Biochemist: The target is the single-stranded DNA-binding protein from Domibacillus: MINQVTLVGRLTKHPEVKHTADGTPLLQTTIAVSRPYRNAKGETDTDFIYCSVWGRLAETAAKYSEKGSLVAVLGMIQTRNYKDSNGKTVYVTEVLVQTIRFLSKKHQETETKEVPEFIQTVPLI

The starting minibinder is: GDEEFPEALARMLEELERLLEELGGEIEAVELKQLSDGSTRITVVFNLNGRPVAFTFEARNARQLRIASEKIKRFIRREYRANQ

In silico complex, binder last:
């Protein structure tokens, strides 16, 4: 089975970590992703993609990010559901985040073309 | 003492930012991936003397983060001296 999503965009609000009844950290956020083309009015449309981050990753991501942070997200599409106040099942489609990469605002503003050279790995035993 | 992993990671990254700023560099990207074995894979991409460099390591707790931090700082200082 193949279920993979890669997104680059900006956090739409300051990250807030919530905890489930079991105490598991959960970060629910939306990433604003600009389309690569202009619409008929000459404007760039934005998609708002709902993302969930669980556990330790939620806590670490929230600590290192803020509203407007530029991120790259790798994950998978997942559905979940809940009952609304009328007892109806509501389905939510979201990206379950597996990897998140935070990009420097300074680097982004400078528009560098250089590719990082990966010359060192620091193993921990 | 017994700092939690998210706080320890934030502190490590702040320390690296300060060191790099002193040496004319900066962190360009930080990548976090939670692994199935409970560890977190961390990649720090930084600029040193105009050259991008990346470190990838895995850590499960604050102590492992501190060990990685010292190794990364030592590497940064060594690379700075070698390019002076």
């Amino acid at each position: 089975m193949i279920n993979q999503v890669t997104l680059v965009g900006r956090l739409t609000k300051h990250p807030e970590v919530k905890h489930t009844a079991d105490g598991t950290p959960l970060l629910q956020t939306t990433i604003a992703v600009s389309r690569p083309y202009r619409n008929a009015k000459g404007e760039t449309d934005t998609d708002f993609i709902y993302c969930s981050v669980w556990g330790r990753l939620a806590e670490t991501a929230a600590k290192y990010s803020e509203k407007g942070s530029l991120v790259a997200v790798l994950g998978m599409i997942q559905t979940r559901n809940y009952k609304d106040s009328n007892g109806k099942t509501v389905y939510v489609t979201e990206v379950l985040v597996q990897t998140i990469r935070f990009l420097s605002k300074k680097h982004q503003e400078t528009e560098t073309k250089e590719v990082p050279e990966f010359i060192q790995t620091v193993p921990l035993i | 003492g017994d700092e939690e992993f998210p706080e320890a990671l934030a502190r490590m990254l702040e320390e690296l930012e300060r060191l790099l700023e002193e040496l004319g560099g900066e962190i360009e990207a930080v990548e976090l991936k939670q692994l199935s074995d409970g560890s977190t894979r961390i990649t720090v991409v930084f600029n040193l003397n105009g050259r991008p460099v990346a470190f990838t390591f895995e850590a499960r707790n604050a102590r492992q983060l501190r060990i990685a931090s010292e190794k990364i700082k030592r590497f940064i200082r060594r690379e700075y001296r070698a390019n002076q």

Structural biologist: All structures and binding effects here are computed predictions, not experimental findings.

Biochemist: In the first step, could Glu28Asp/Phe55Tyr/Arg60Lys give the binder a tighter hold?

Structural biologist: No, the predicted hold stays similar, so the starting design stays. Binder positions 28 and 60 keep their hydrogen bonds to target Ser104 and Arg56, made through the binder's backbone. Tyr55 loses the phenylalanine's contact with target Gln120 and Val122, but the pose shifts and new contacts elsewhere may compensate.

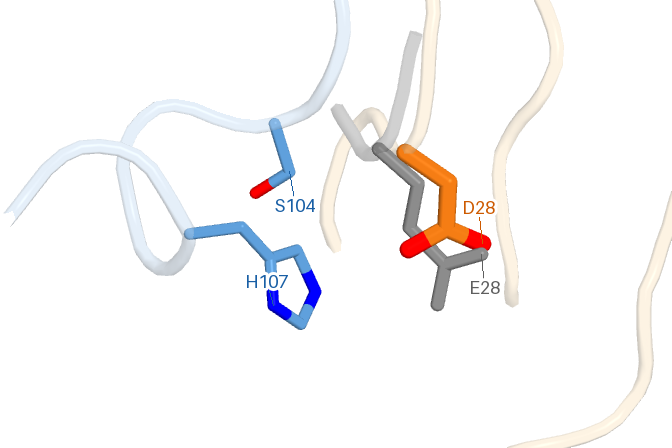
Glu28Asp beside target Ser104 and His107, with the old side chain gray, the new one orange and target residues blue. In every panel, a dashed line is a polar contact in that particular model; some don't hold up in repeat predictions, and the text doesn't count them.

Biochemist: Any binding penalty from Leu9Val/Gln64His?

Structural biologist: None; it's a predicted bonus, and this becomes the best design so far. In the binder's first helix, the smaller Val9 still meets target Thr60. In its second, His64 rests against target Leu124, which the glutamine only grazes. That packing may help, but neither mutation is tested alone.

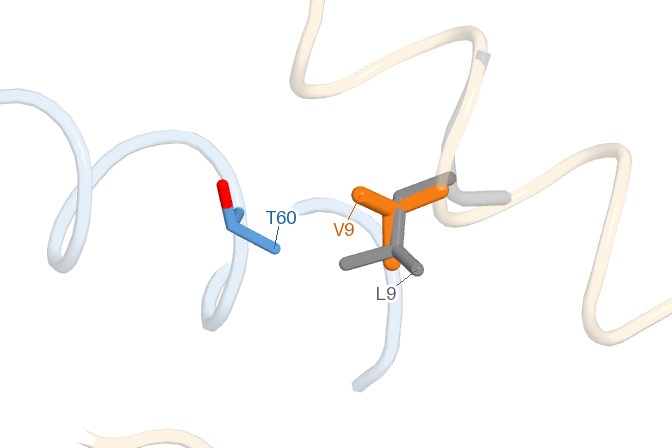
Leu9Val beside target Thr60.

Biochemist: Would you rate Phe5Tyr/Ile67Gly as positive, negative or null for affinity?

Structural biologist: Negative, by prediction, so both are dropped. Either ring at binder position 5 lies against target Arg56, and position 67 has no stable target contact before or after. The contacts don't explain the loss, though glycine's flexibility may destabilize the binder's second helix.

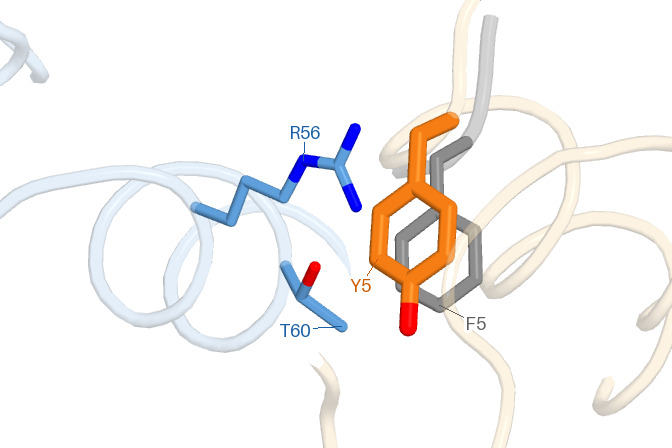
Phe5Tyr near target Arg56 and Thr60.

Biochemist: How does predicted affinity change with Phe5Pro/Asn61Gln?

Structural biologist: It falls, and neither is kept. Binder Pro5 still touches target Arg56, while loop residue 61 loses its faint contact there. Despite some new contacts, binder Glu7 loses its salt bridge to target Lys63, and binder Arg60 its hydrogen bond to Arg56. Proline may reposition the start of the first helix.

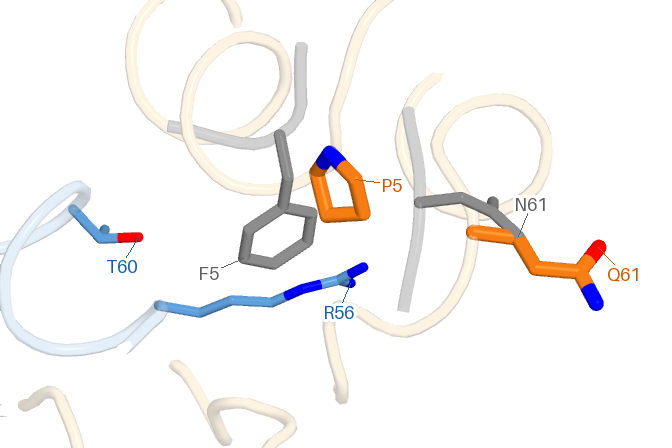
Phe5Pro/Asn61Gln near target Arg56 and Thr60.

Biochemist: Could Ala29Ser/Gln34Ala/Val45Tyr tighten the hold?

Structural biologist: Yes, the modelled hold is tighter, and all three carry forward. On the binder's first strand, Ser29 adds a hydrogen bond to target Arg101 and contact with Leu103. Binder Ala34 stays against target Leu57 and gains backbone pairing with Gln98. On the second strand, Tyr45 lies against Arg101, which valine hardly reaches. Hydroxyls and aromatic rings both suit arginine's flat, charged end, though no single mutation can take the credit.

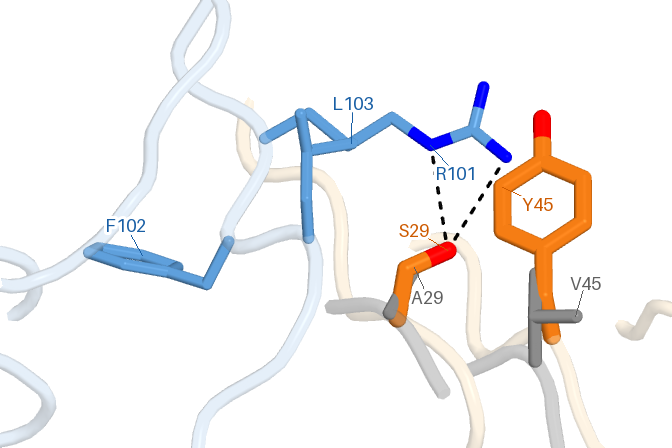
Ala29Ser/Val45Tyr with target Arg101, Phe102 and Leu103.

Biochemist: Is there a penalty from Val9Gln/Ala34Ile/Gly38Glu?

Structural biologist: Yes, a large predicted penalty, and the variant is discarded. Beforehand, binder Val9 touches target Thr60, binder Ala34 meets Leu57 and Gln98, and binder Gly38 skims Arg56. The variant cannot be placed reliably, so its contacts are unknown. All three residues grow, which makes crowding one possible cause.

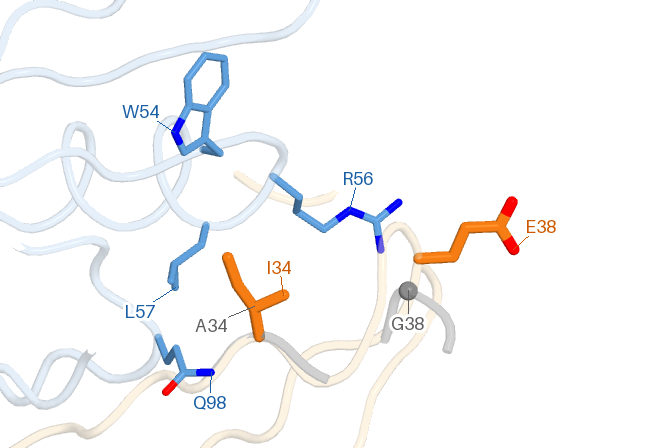
Ala34Ile/Gly38Glu laid onto the earlier pose, near target Trp54, Arg56, Leu57 and Gln98.

Biochemist: Is Pro52Tyr positive, negative or null for affinity?

Structural biologist: Positive, the predictions say, and it joins the best design so far. In the preceding design, this proline on the binder's third strand has no lasting target contact. Tyrosine hydrogen-bonds to target Arg101, lies along Glu114, Val115 and Pro116, and pairs its backbone with Glu117. Binder Glu28 and Arg51 also gain salt bridges to target Arg101 and Glu117, respectively. Tyrosine probably helps by spanning two target segments, and it supplies the backbone NH that proline lacks.

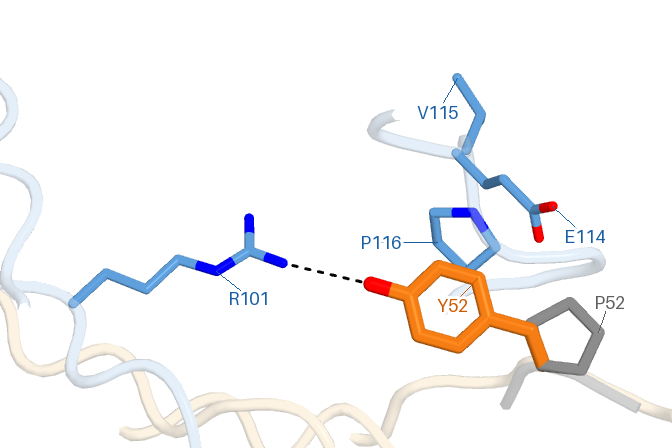
Pro52Tyr, with the old binder laid onto the new pose, beside target Arg101, Glu114, Val115 and Pro116.

Biochemist: What happens to predicted affinity with Glu26Ser/Glu28Asp/Ser39Leu?

Structural biologist: It holds steady, so none is adopted. Binder Ser26 gives up a salt bridge to target Lys106 and a hydrogen bond to His107. Binder Asp28 keeps the bridge to target Arg101 and picks up a bond to His107, perhaps offsetting the loss. The new Leu39 only brushes target Ile125.

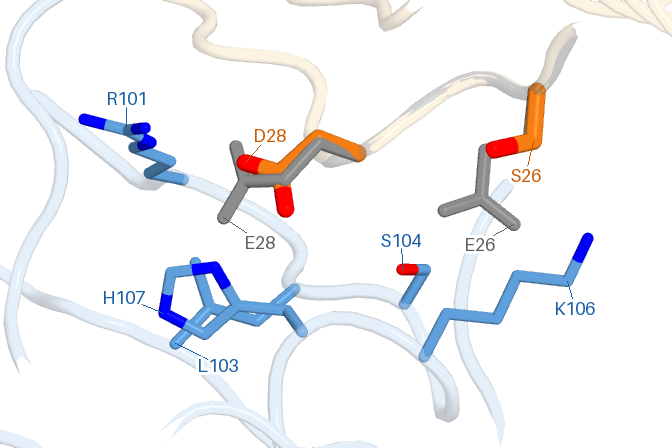
Glu26Ser/Glu28Asp near target Arg101, Ser104, Lys106 and His107.

Biochemist: Could Pro6Ala/Val53Leu/Thr56Gln give a tighter hold?

Structural biologist: No, the expected hold is similar, and they are left behind. Binder Ala6 touches target Thr60 as well as Glu59, and binder Leu53 reaches target Glu117 as well as Phe118. Gln56 loses threonine's packing against target Ile119 and Thr121 but preserves the backbone pairing.

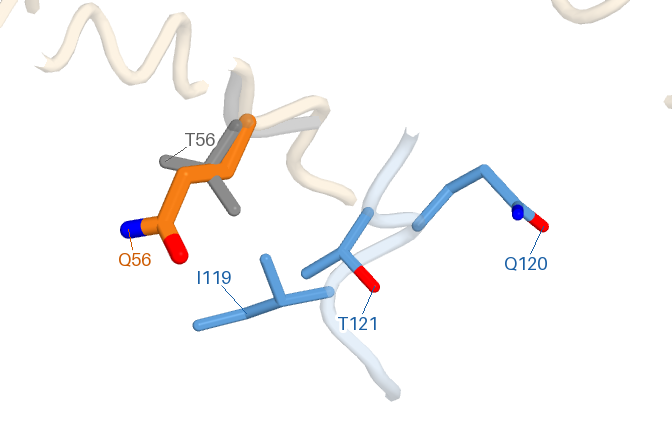
Thr56Gln beside target Ile119, Gln120 and Thr121.

Biochemist: Any penalty from Val9Ile/Ala10Val/Ser29Val?

Structural biologist: None predicted, and no bonus either, so nothing changes. Binder Ile9 still meets target Thr60, and Val10 turns a glancing contact into packing with target Lys63 and Tyr64. Binder Val29, lacking a hydroxyl, loses the hydrogen bond to target Arg101. Nearby salt bridges rearrange, and the gains and losses may cancel.

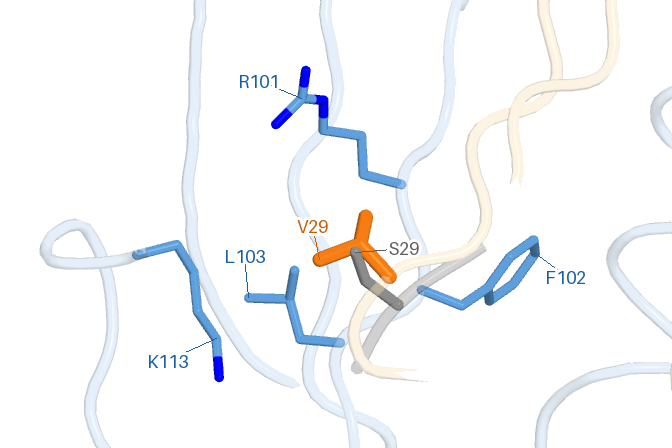
Ser29Val near target Arg101, Phe102, Leu103 and Lys113.

Biochemist: How would you rate Glu3Lys for affinity?

Structural biologist: Most likely null, as modelled, and it isn't kept. This binder loop residue stays clear of steady contact with either charge, which probably explains the indifference.

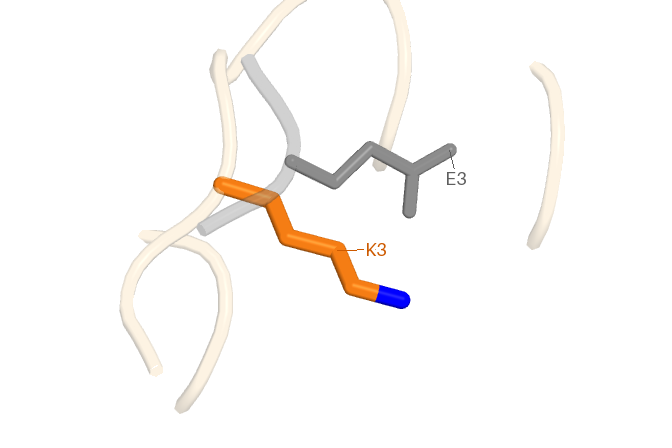
Glu3Lys, with no target residue close enough to draw.

Biochemist: Describe the change in predicted affinity from Lys33Ala.

Structural biologist: It holds steady, and lysine stays. Both residues touch target Thr99 from the binder's first strand, suggesting that the long, charged side chain adds little.

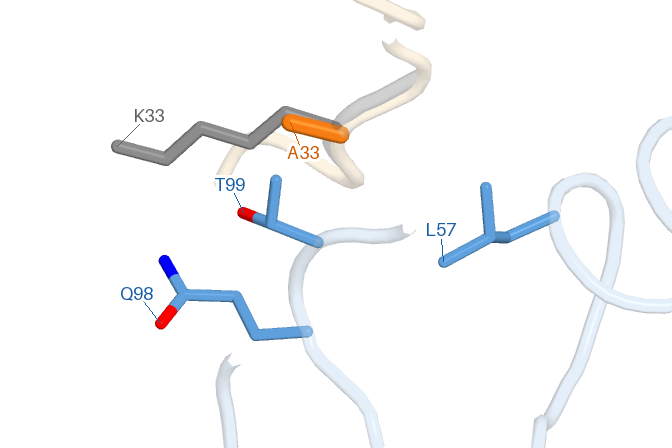
Lys33Ala near target Leu57, Gln98 and Thr99.

Biochemist: Could Thr56Gln alone tighten the hold?

Structural biologist: No, the computed hold stays similar, and threonine remains. Contact with target Ile119 and Thr121 again disappears, while backbone hydrogen bonds to Gln120 and Val122 persist. Strand pairing seems to matter more here than the side chain.

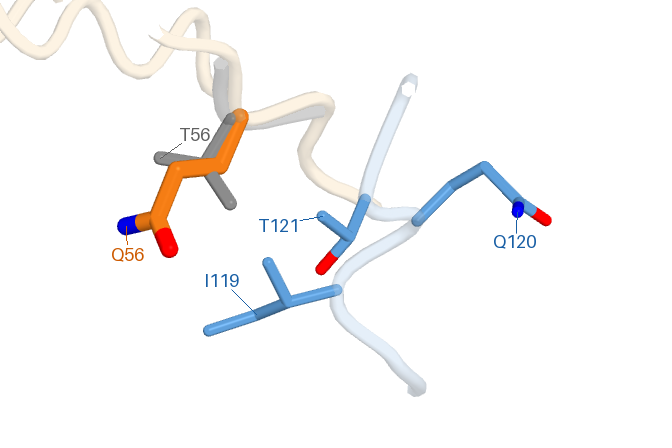
Thr56Gln with target Ile119, Gln120 and Thr121.

Biochemist: Does Pro6Ala/Lys33Ala carry a binding penalty?

Structural biologist: Neither penalty nor bonus is predicted, so the pair is set aside. Binder Ala6 extends its contacts from target Glu59 to Thr60 and Lys63, and Ala33 still meets target Thr99. Binder Asp2 gains a salt bridge to target Arg56, while binder Glu28 loses a hydrogen bond to Ser104. Extra contacts need not mean a better design.

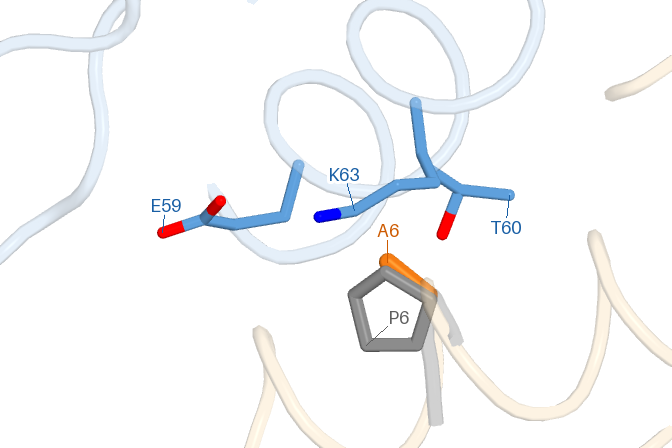
Pro6Ala near target Glu59, Thr60 and Lys63.

Biochemist: Positive, negative or null for Glu7Asp?

Structural biologist: Null is the prediction, so glutamate stays. In the binder's first helix, the shorter acid trades packing against target Lys63 for a salt bridge with it. Such bridges often yield little when water competes for the charges, as may happen here.

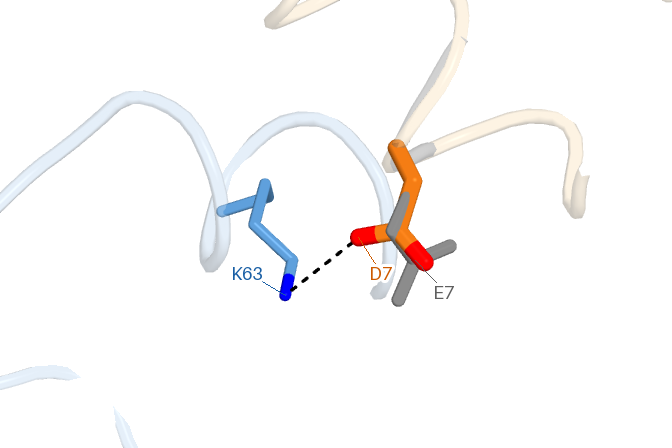
Glu7Asp beside target Lys63.

Biochemist: Where does predicted affinity go with Glu28Ala/Ser29Glu/Val53Ala?

Structural biologist: It falls, and the best design so far stands. The salt bridge to target Arg101 moves from binder position 28 to 29. Binder residues 29 and 52 lose their hydrogen bonds to that arginine, although Glu31 and Tyr45 gain polar contacts with it. Binder Ala53 still touches target Phe118 but offers less nonpolar surface. Either the rearranged network or the smaller side chain could be responsible.

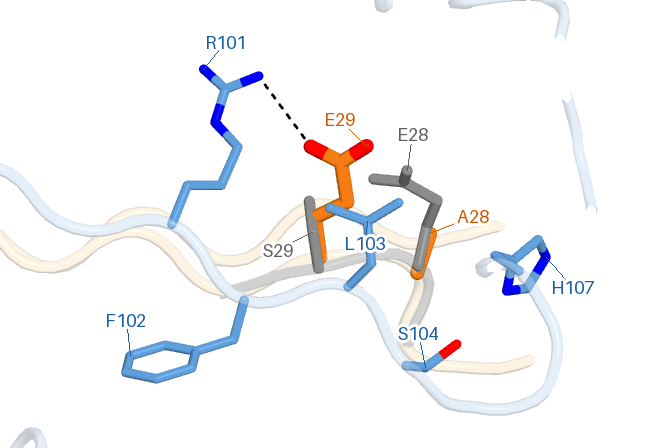
Glu28Ala/Ser29Glu near target Arg101, Leu103, Ser104 and His107.

Biochemist: Could Ala59Asp/Ile72Phe give a tighter hold?

Structural biologist: No, a looser hold is predicted, and neither is kept. Binder position 59 only skims target Arg56, even as an acid. In the second helix, Phe72 loses isoleucine's contact with target Val122. Binder Leu32 and Tyr52 also lose contact with target Leu57 and Glu114, respectively, so the bulky ring or the new charge may disturb the wider fit.

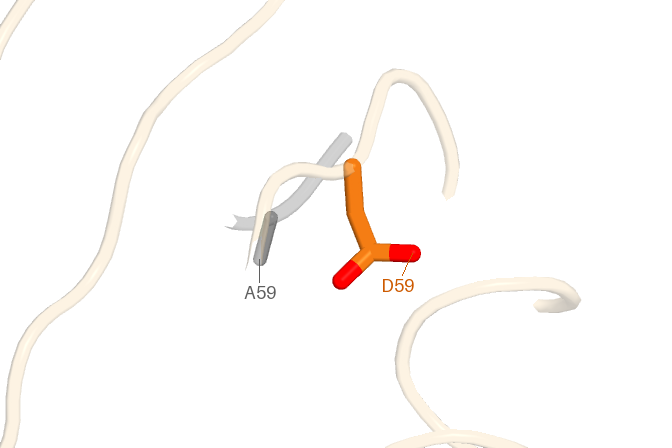
Ala59Asp, with no target residue near enough to draw.

Biochemist: Which design is best overall?

Structural biologist: The one from step seven, carrying Leu9Val/Ala29Ser/Gln34Ala/Val45Tyr/Pro52Tyr/Gln64His. It is predicted to be far better than the start, with a confidently modelled interface: GDEEFPEAVARMLEELERLLEELGGEIESVELKALSDGSTRITVYFNLNGRYVAFTFEARNARHLRIASEKIKRFIRREYRANQ

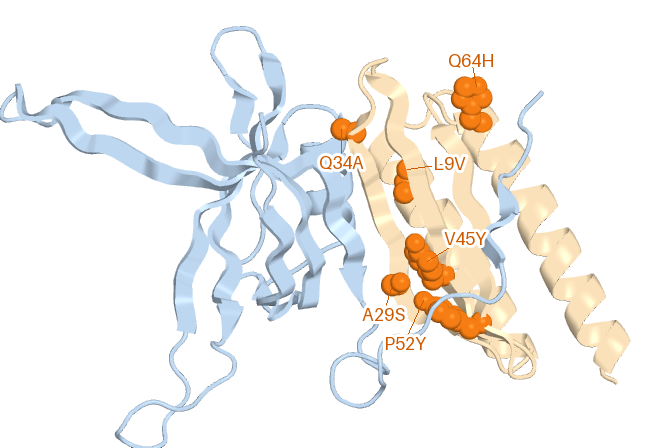
The final complex, with the target pale blue, the binder pale orange and side chains that differ from the start as orange spheres.

Biochemist: What does this target want from a binder?

Structural biologist: The predictions favor backbone pairing along two target segments. Binder residues 28, 30, 32 and 34 pair with the stretch from Gln98 to Ser104, and binder residues 52, 54 and 56 with that from Glu117 to Val122. They also favor surrounding target Arg101 with an acid at binder position 28, serine at 29 and tyrosines at 45 and 52. Only Tyr52 shows its benefit in isolation, and valine at 29 is tolerated in one combination.

Nonpolar side chains complete the modelled interface. Binder Leu13 and Val30 cover target Tyr64, binder Leu32 meets Leu57 and Phe102, binder Val53 and Phe75 meet Phe118, and binder Phe57, Ile67 and Ile72 cover the Val122 and Leu124 patch, joined by His64. Binder positions 3, 7, 33 and 56 tolerate the single mutations tried.

The predictions disfavor combinations that put proline at binder position 5 or glycine at 67, enlarge 9, 34 and 38 together, move the acid from 28 to 29 while trimming 53, or pair an acid at 59 with a ring at 72. Each warning comes from grouped mutations, so the individual culprits remain uncertain.